Scientist: The target is the ferrous iron transporter FeoA-like domain-containing protein from Bacillota.

Target sequence: MEQKMIPLSRVPEGRAARVVRLLTTGEMRRRLQDIGLIQGTKIECLQKSPAGDPVAYYVRGAVIALRSEDSDHIMVQYA

Starting antibody Fv: VH: EVQLVQSGAEVKKPGESLKISCKGSGYNFTDHFLGWVRQMPGKGLEWMGIILPGDGETRYSPSFQGQVTISADKSISTAYLQWSSLKASDTAMYYCARLKVKSARSQYFDYWGQGTLVTVSS VL: QSVLTQPPSVSGAPGQRVTISCTGSSSNIGDGSDVHWYQQLPGTAPKLLIYGNNKRPSGVPDRFSGSKSGTSASLAITGLQSEDEADYYCQSWDSSTNDEVFGGGTKLTVL

In silico complex, binder last:
């Protein structure tokens, strides 16, 4: 039985998950795919700002910052 | 004006193949998810699957995985639903509908095609 | 059986208020997933009626309203009119099946 699919924005600090699919379209979708956010990619929530947004993530050896308006459209599952 | 125009009704025999179409206009076809919904005679709505025509990514309901093929030809703004071998139980109305994604937990069908009636009988 | 449960039918007289329930679970409505509603008039395609629990698209009269509480949602129709006779479907995301799901549908009869 597969784990529950959740948006990346709901992953707590210090936890990792795997990308299942993107719900973004257009230019934003292409940008996210270009930085490696594709099915199966491991992503780790490193640090949330004091306001909770933006959030730093570790992806394929790099640290990226995403706002919730984007991370709400990235579906993940816990590994 | 957003429009989804589907191909005409089909009368088929069991074992035959079929490909029905849904042509979108009035919006950027490649930038919106498009889904297919089945309604068996006298029954409710069943989600079958979706496609993003821009890159061809599909997702199927588990009930329909392996039963149908969803595809698109973005050069003519057209999505397809295809069976390799029809069964009598495939007799139904088939709708295409555009999926609006507000968030992961809020996705809804804002525009619907007129439907394609598929009748499969001996 | 549908993941979202609706009564098979409801009825009301012209001018009355009717409600249509949509009962889900902690894996869908209860985990914060929005509920959307569709109206299907006889012989026609479904049409978006309510989205985001309680929002009306342009052209939908305000006598249609939606609400959500706990694991359930409700569609209310006030000032019932004969043209409201239709099938009504709720829809939400279900995390246990990783699917978009429709309720089983409710036939509204105007007496």

Colleague: All structures and binding effects here come from a computer model's assessment of the interface, not from measurement.

Scientist: With each chain numbered sequentially, H: and L: marking the heavy and light chains, and target residues unprefixed, what does H:D31S in CDR-H1 do?

Colleague: It is predicted to weaken binding, so the starting design remains our reference, the best so far. H:D31 makes a backbone hydrogen bond to T25, while the serine variant has no reliable pose. Serine has the same backbone, so that bond alone doesn't explain the loss.

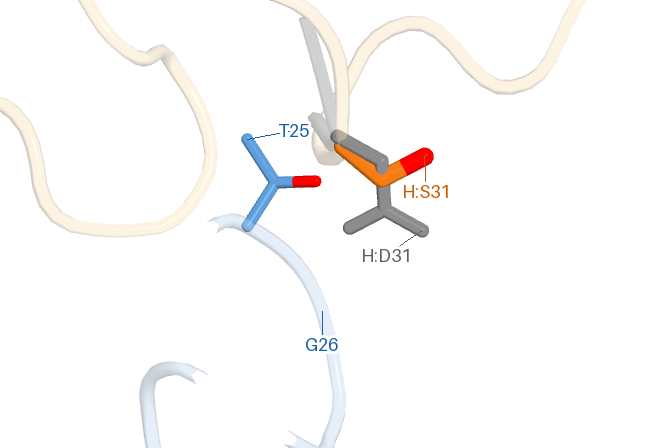
H:D31S near T25 and G26, with the old side chain gray, the new one orange and target residues blue. In every panel, a dashed line is a polar contact in that particular model; the text goes by what most predictions agree on, which may be fewer bonds.

Scientist: What about H:F33W, in the same loop?

Colleague: That swap is expected to enhance affinity, and it becomes the reference. Phenylalanine rests against L23 and T25. Tryptophan lies against R21 and L23 and hydrogen bonds to the L23 backbone, probably benefiting from a ring NH that phenylalanine lacks. Elsewhere, L:N98 gains a hydrogen bond to E2.

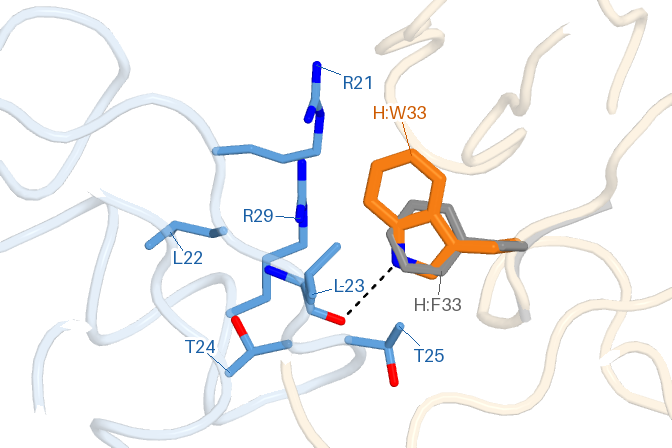
H:F33W beside target residues R21, L23 and T25.

Scientist: And valine there, H:W33V?

Colleague: Predicted binding weakens sharply, so we keep tryptophan. The model cannot place this variant with confidence. Valine is presumably too short to cover R21 and L23, and its side chain cannot donate a hydrogen bond.

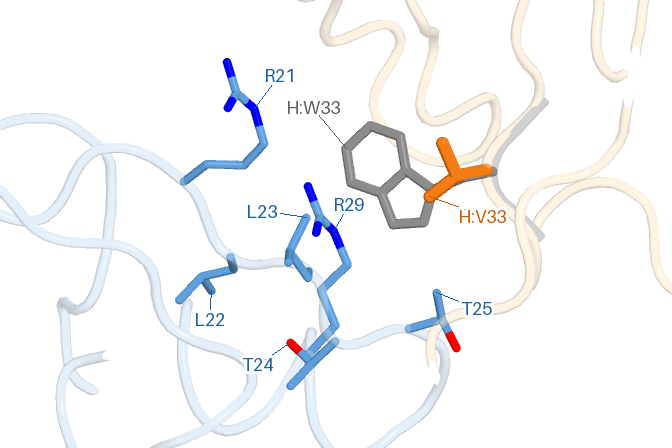
H:W33V laid onto the reference pose, near R21, L23 and T25.

Scientist: How does H:A104M in CDR-H3 fare?

Colleague: Expected affinity is essentially unchanged, and alanine stays. H:A104 touches P7 and M75 and shares a backbone-to-backbone hydrogen bond with D72. Methionine keeps all that and also reaches M5, I6 and L23. Meanwhile H:T58 gains a backbone hydrogen bond to R21, but H:R105 comes near the similarly positive K4. Those effects may offset each other.

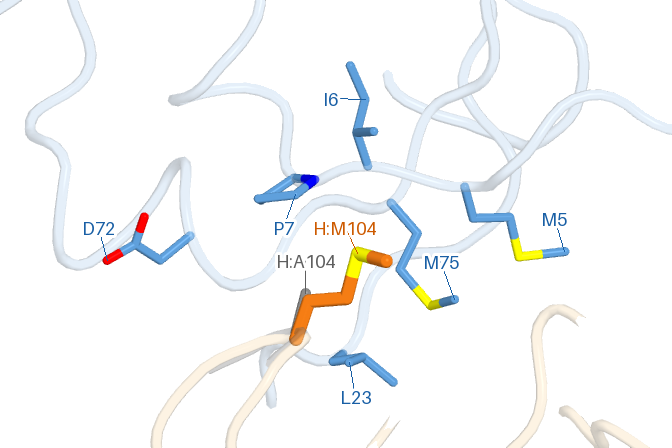
H:A104M among M5, I6, P7, L23, D72 and M75.

Scientist: What happens with H:E57D in CDR-H2?

Colleague: It is predicted to strengthen binding, and it joins H:F33W in the reference. Both glutamate and aspartate form a salt bridge with R29, so the contacts don't explain the difference. Possibly the shorter side chain gives up less freedom of movement when it pairs with the arginine.

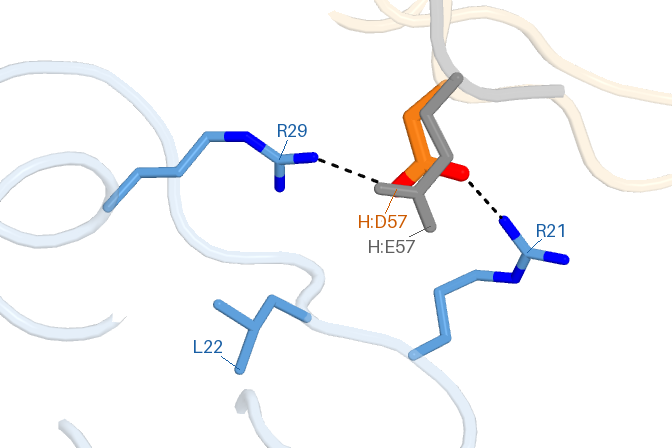
H:E57D with R21, L22 and R29.

Scientist: On that background, what does H:W33Q give?

Colleague: A large reduction in expected affinity. In the reference, H:W33 sits against L23 and bonds to its backbone; with glutamine, no dependable pose emerges. Glutamine can donate a hydrogen bond too, which suggests that the broad, rigid ring matters as well as the donor.

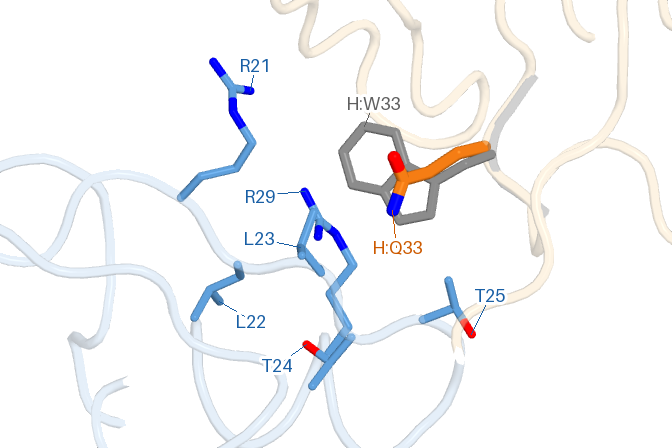
H:W33Q superimposed on the reference pose, beside R21, L23 and T25.

Scientist: And H:S103N, in CDR-H3?

Colleague: This variant is predicted to weaken binding greatly. Serine nestles against D72, and so does asparagine, so the contacts leave the drop unexplained. The larger amide might fit poorly there or alter the loop's shape.

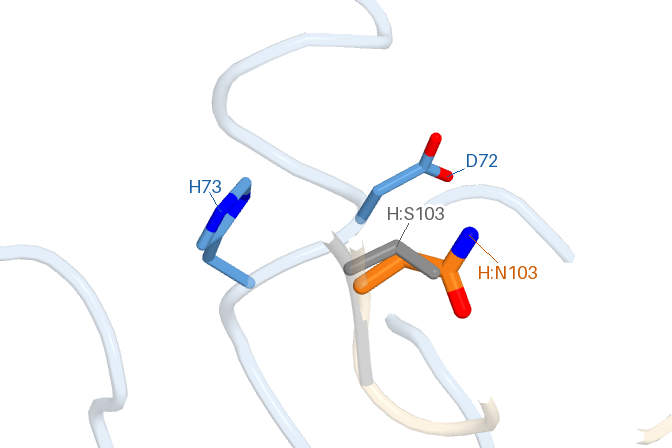
H:S103N next to D72 and H73.

Scientist: Staying in that loop, what about H:V101G?

Colleague: Affinity is expected to fall steeply. H:V101 presses against L23 and H73 and makes a backbone hydrogen bond to H73, whereas the glycine variant cannot be placed reliably. Removing the side chain probably costs that packing and loosens the loop.

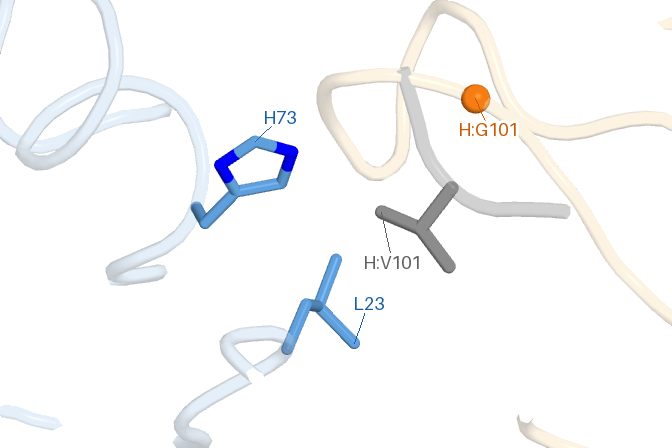
H:V101G facing L23 and H73.

Scientist: Back in CDR-H2, how does H:L52D compare?

Colleague: It is predicted to weaken binding substantially. Leucine lies against T25 and R29, and the aspartate variant's pose is uncertain. A short, charged group may replace that nonpolar surface poorly, especially with H:D55 and H:D57 already pairing with R29.

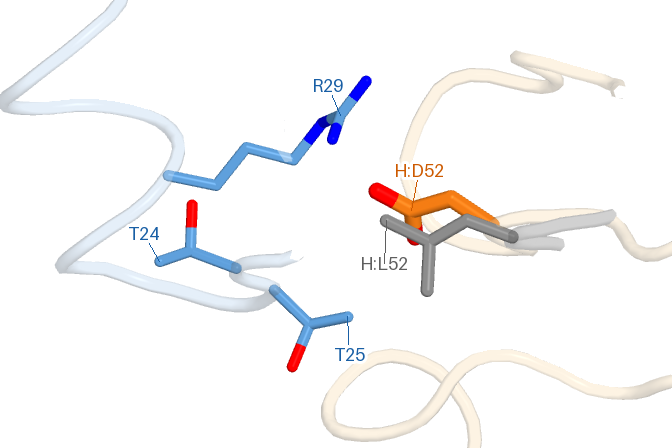
H:L52D near T24, T25 and R29.

Scientist: What does the nearby H:D55N do?

Colleague: The model predicts much weaker binding. H:D55 forms a salt bridge with R29 and a hydrogen bond to Q33; the variant yields no trustworthy pose. Asparagine is nearly the same size but neutral, so the missing charge is the likely cause.

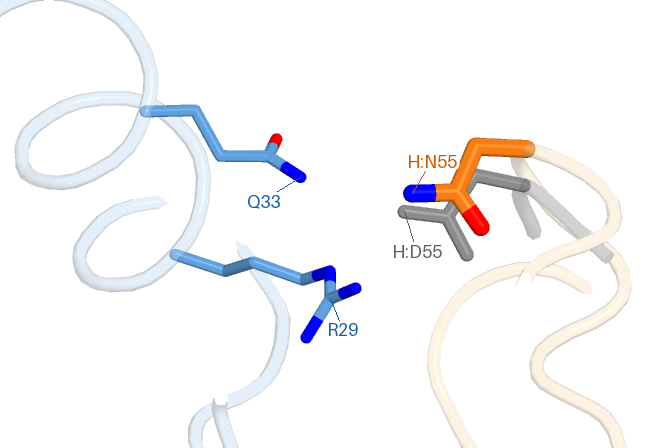
H:D55N alongside R29 and Q33.

Scientist: How about H:V101T in CDR-H3?

Colleague: That is expected to reduce affinity severely. Valine's contacts with L23 and H73 give way to an uncertain pose. Threonine keeps the branched shape but trades a methyl for a hydroxyl. Taken with glycine, this suggests the site needs both bulk and nonpolar character.

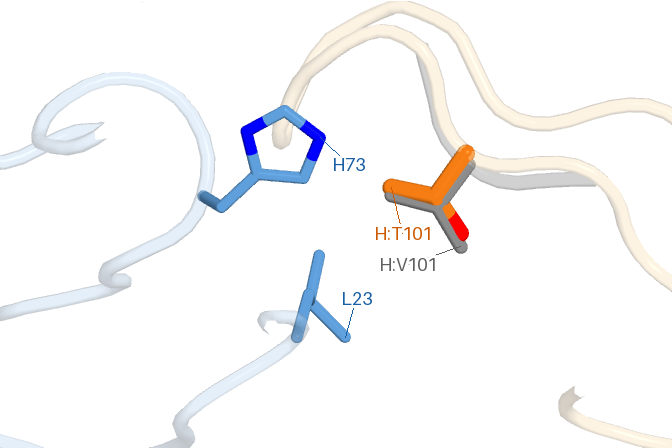
H:V101T beside L23 and H73.

Scientist: And H:L52E in CDR-H2?

Colleague: Binding is predicted to weaken, though less than with aspartate. Glutamate retains leucine's contacts with T25 and R29 and adds a salt bridge to R29, while H:W33 picks up contact with R21. Its longer chain may imitate leucine in part, but the bridge apparently doesn't repay the cost of another charge in this acidic cluster.

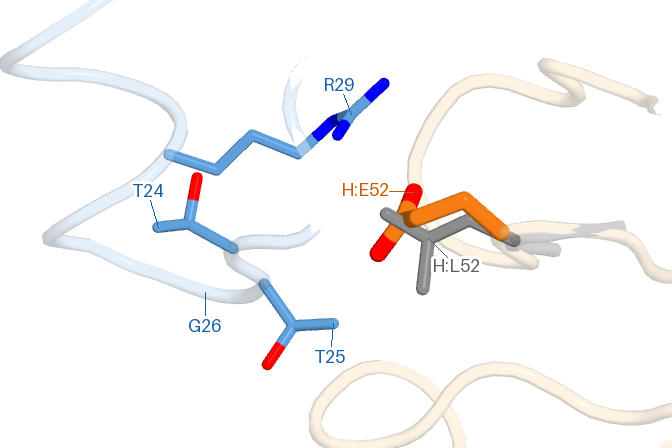
H:L52E with T24, T25, G26 and R29.

Scientist: What comes of H:D31L in CDR-H1?

Colleague: It is expected to reduce affinity. In the current reference, H:D31 only grazes T25 and G26, and leucine makes a backbone hydrogen bond to T25, so the contacts don't account for the result. Since serine also loses ground, the negative charge may help at longer range.

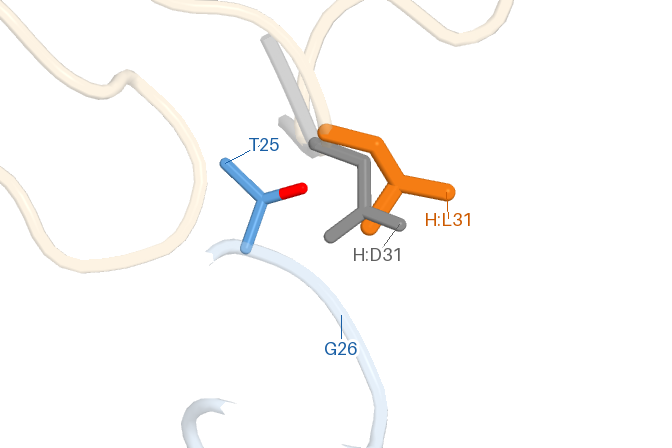
H:D31L next to T25 and G26.

Scientist: What about H:A104P in CDR-H3?

Colleague: Proline there is predicted to weaken binding drastically. Alanine fits against P7 and M75 with its backbone bonded to that of D72, but the model settles on no clear pose for the variant. Proline lacks a backbone NH and restricts the loop, so it probably disrupts the bond that both alanine and methionine preserve.

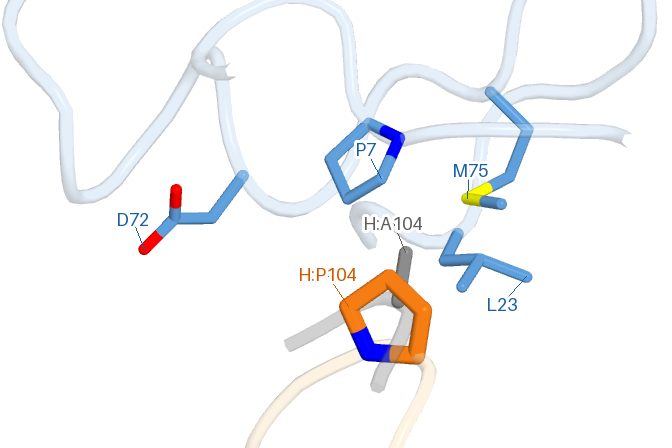
H:A104P among P7, L23, D72 and M75.

Scientist: How does H:L52I in CDR-H2 do?

Colleague: Expected affinity drops a long way. Leucine's fit against T25 and R29 is replaced by a pose too uncertain to interpret. Isoleucine is similarly hydrophobic but branches closer to the backbone. Together with the two acidic swaps, this suggests that shape matters here as well as polarity.

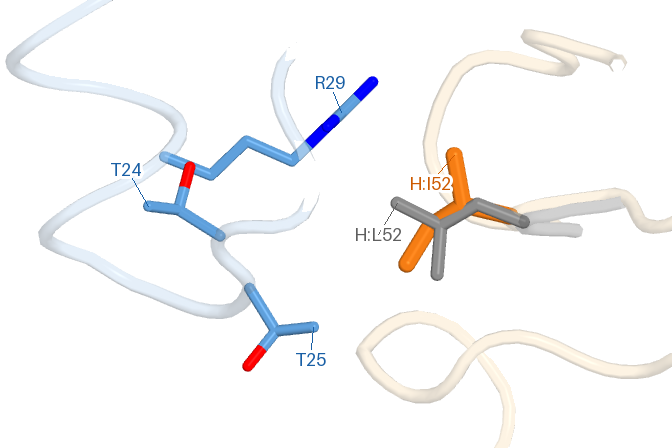
H:L52I beside T24, T25 and R29.

Scientist: On the light chain, what does L:D31Y in CDR-L1 do?

Colleague: It is predicted to weaken binding by a wide margin. L:D31 makes a backbone hydrogen bond to R10, whereas tyrosine leans on K4 instead. In addition, H:R105 loses contact with P7, L:W93 loses contact with M5, and L:N98 loses its hydrogen bond to the Q3 backbone. A bulky neutral ring seems to suit this positive patch poorly and to unsettle its neighbors.

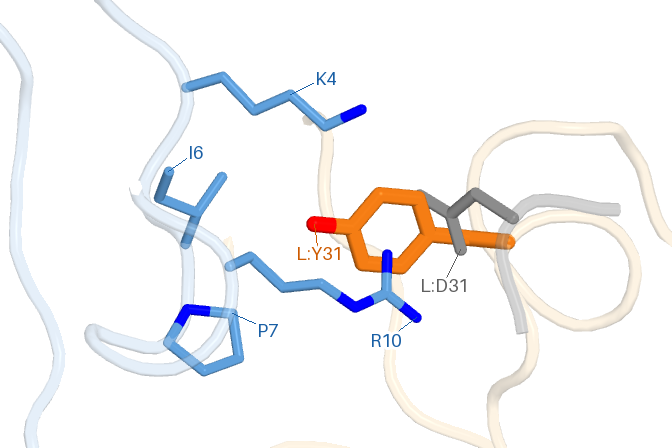
L:D31Y with K4, I6, P7 and R10.

Scientist: And H:T58D in CDR-H2?

Colleague: This swap is expected to enhance affinity, and it is carried forward. Threonine has no persistent contact with the target, while aspartate makes a backbone hydrogen bond to R21. Such a bond doesn't require aspartate, but its charge may help draw the loop toward the arginine.

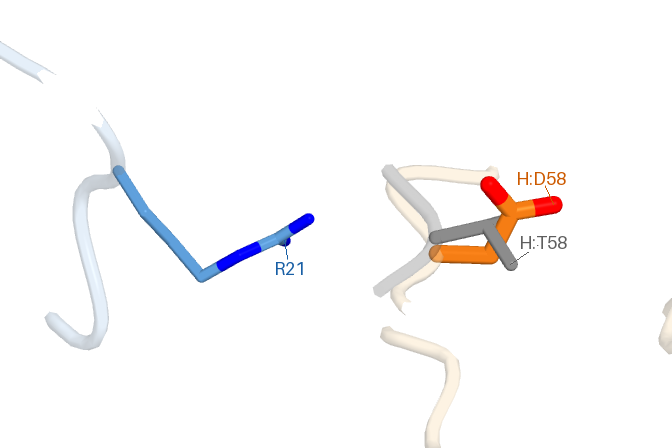
H:T58D near R21.

Scientist: Which variant ranks highest overall?

Colleague: H:F33W+H:E57D+H:T58D, which is predicted to bind far more strongly than the start and has a confidently modelled interface.

Its sequence: VH: EVQLVQSGAEVKKPGESLKISCKGSGYNFTDHWLGWVRQMPGKGLEWMGIILPGDGDDRYSPSFQGQVTISADKSISTAYLQWSSLKASDTAMYYCARLKVKSARSQYFDYWGQGTLVTVSS VL: QSVLTQPPSVSGAPGQRVTISCTGSSSNIGDGSDVHWYQQLPGTAPKLLIYGNNKRPSGVPDRFSGSKSGTSASLAITGLQSEDEADYYCQSWDSSTNDEVFGGGTKLTVL

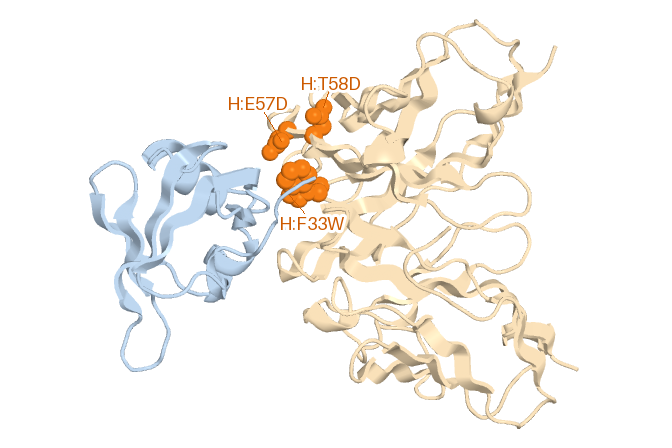
The whole final complex, with the target pale blue, the binder pale orange and the H:F33W+H:E57D+H:T58D side chains as orange spheres.

Scientist: So what does this target want from a binder?

Colleague: The predictions favor closely fitted nonpolar side chains flanked by acids. Around L23, that means H:W33, with its ring and hydrogen bond donor, and H:V101, which also meets H73. R29 is best served by H:L52 for packing and by H:D55 and H:D57 for salt bridges. In the final design H:D57 also pairs with R21, which H:D58 engages through a backbone hydrogen bond. Near D72, they favor the small H:S103 and a residue at H:104 that keeps the backbone bond. On the light chain, L:D31 forms salt bridges with K4 and R10, while L:W93 and L:N98 cover M5, though no swap tests those two.

The predictions argue against losing the ring at H:33, removing the charge at H:31, H:55 or L:31, making H:101 smaller or polar, and placing acids or isoleucine at H:52, asparagine at H:103 or proline at H:104. Extra contacts alone, as with H:A104M and H:L52E, are not enough to raise expected affinity.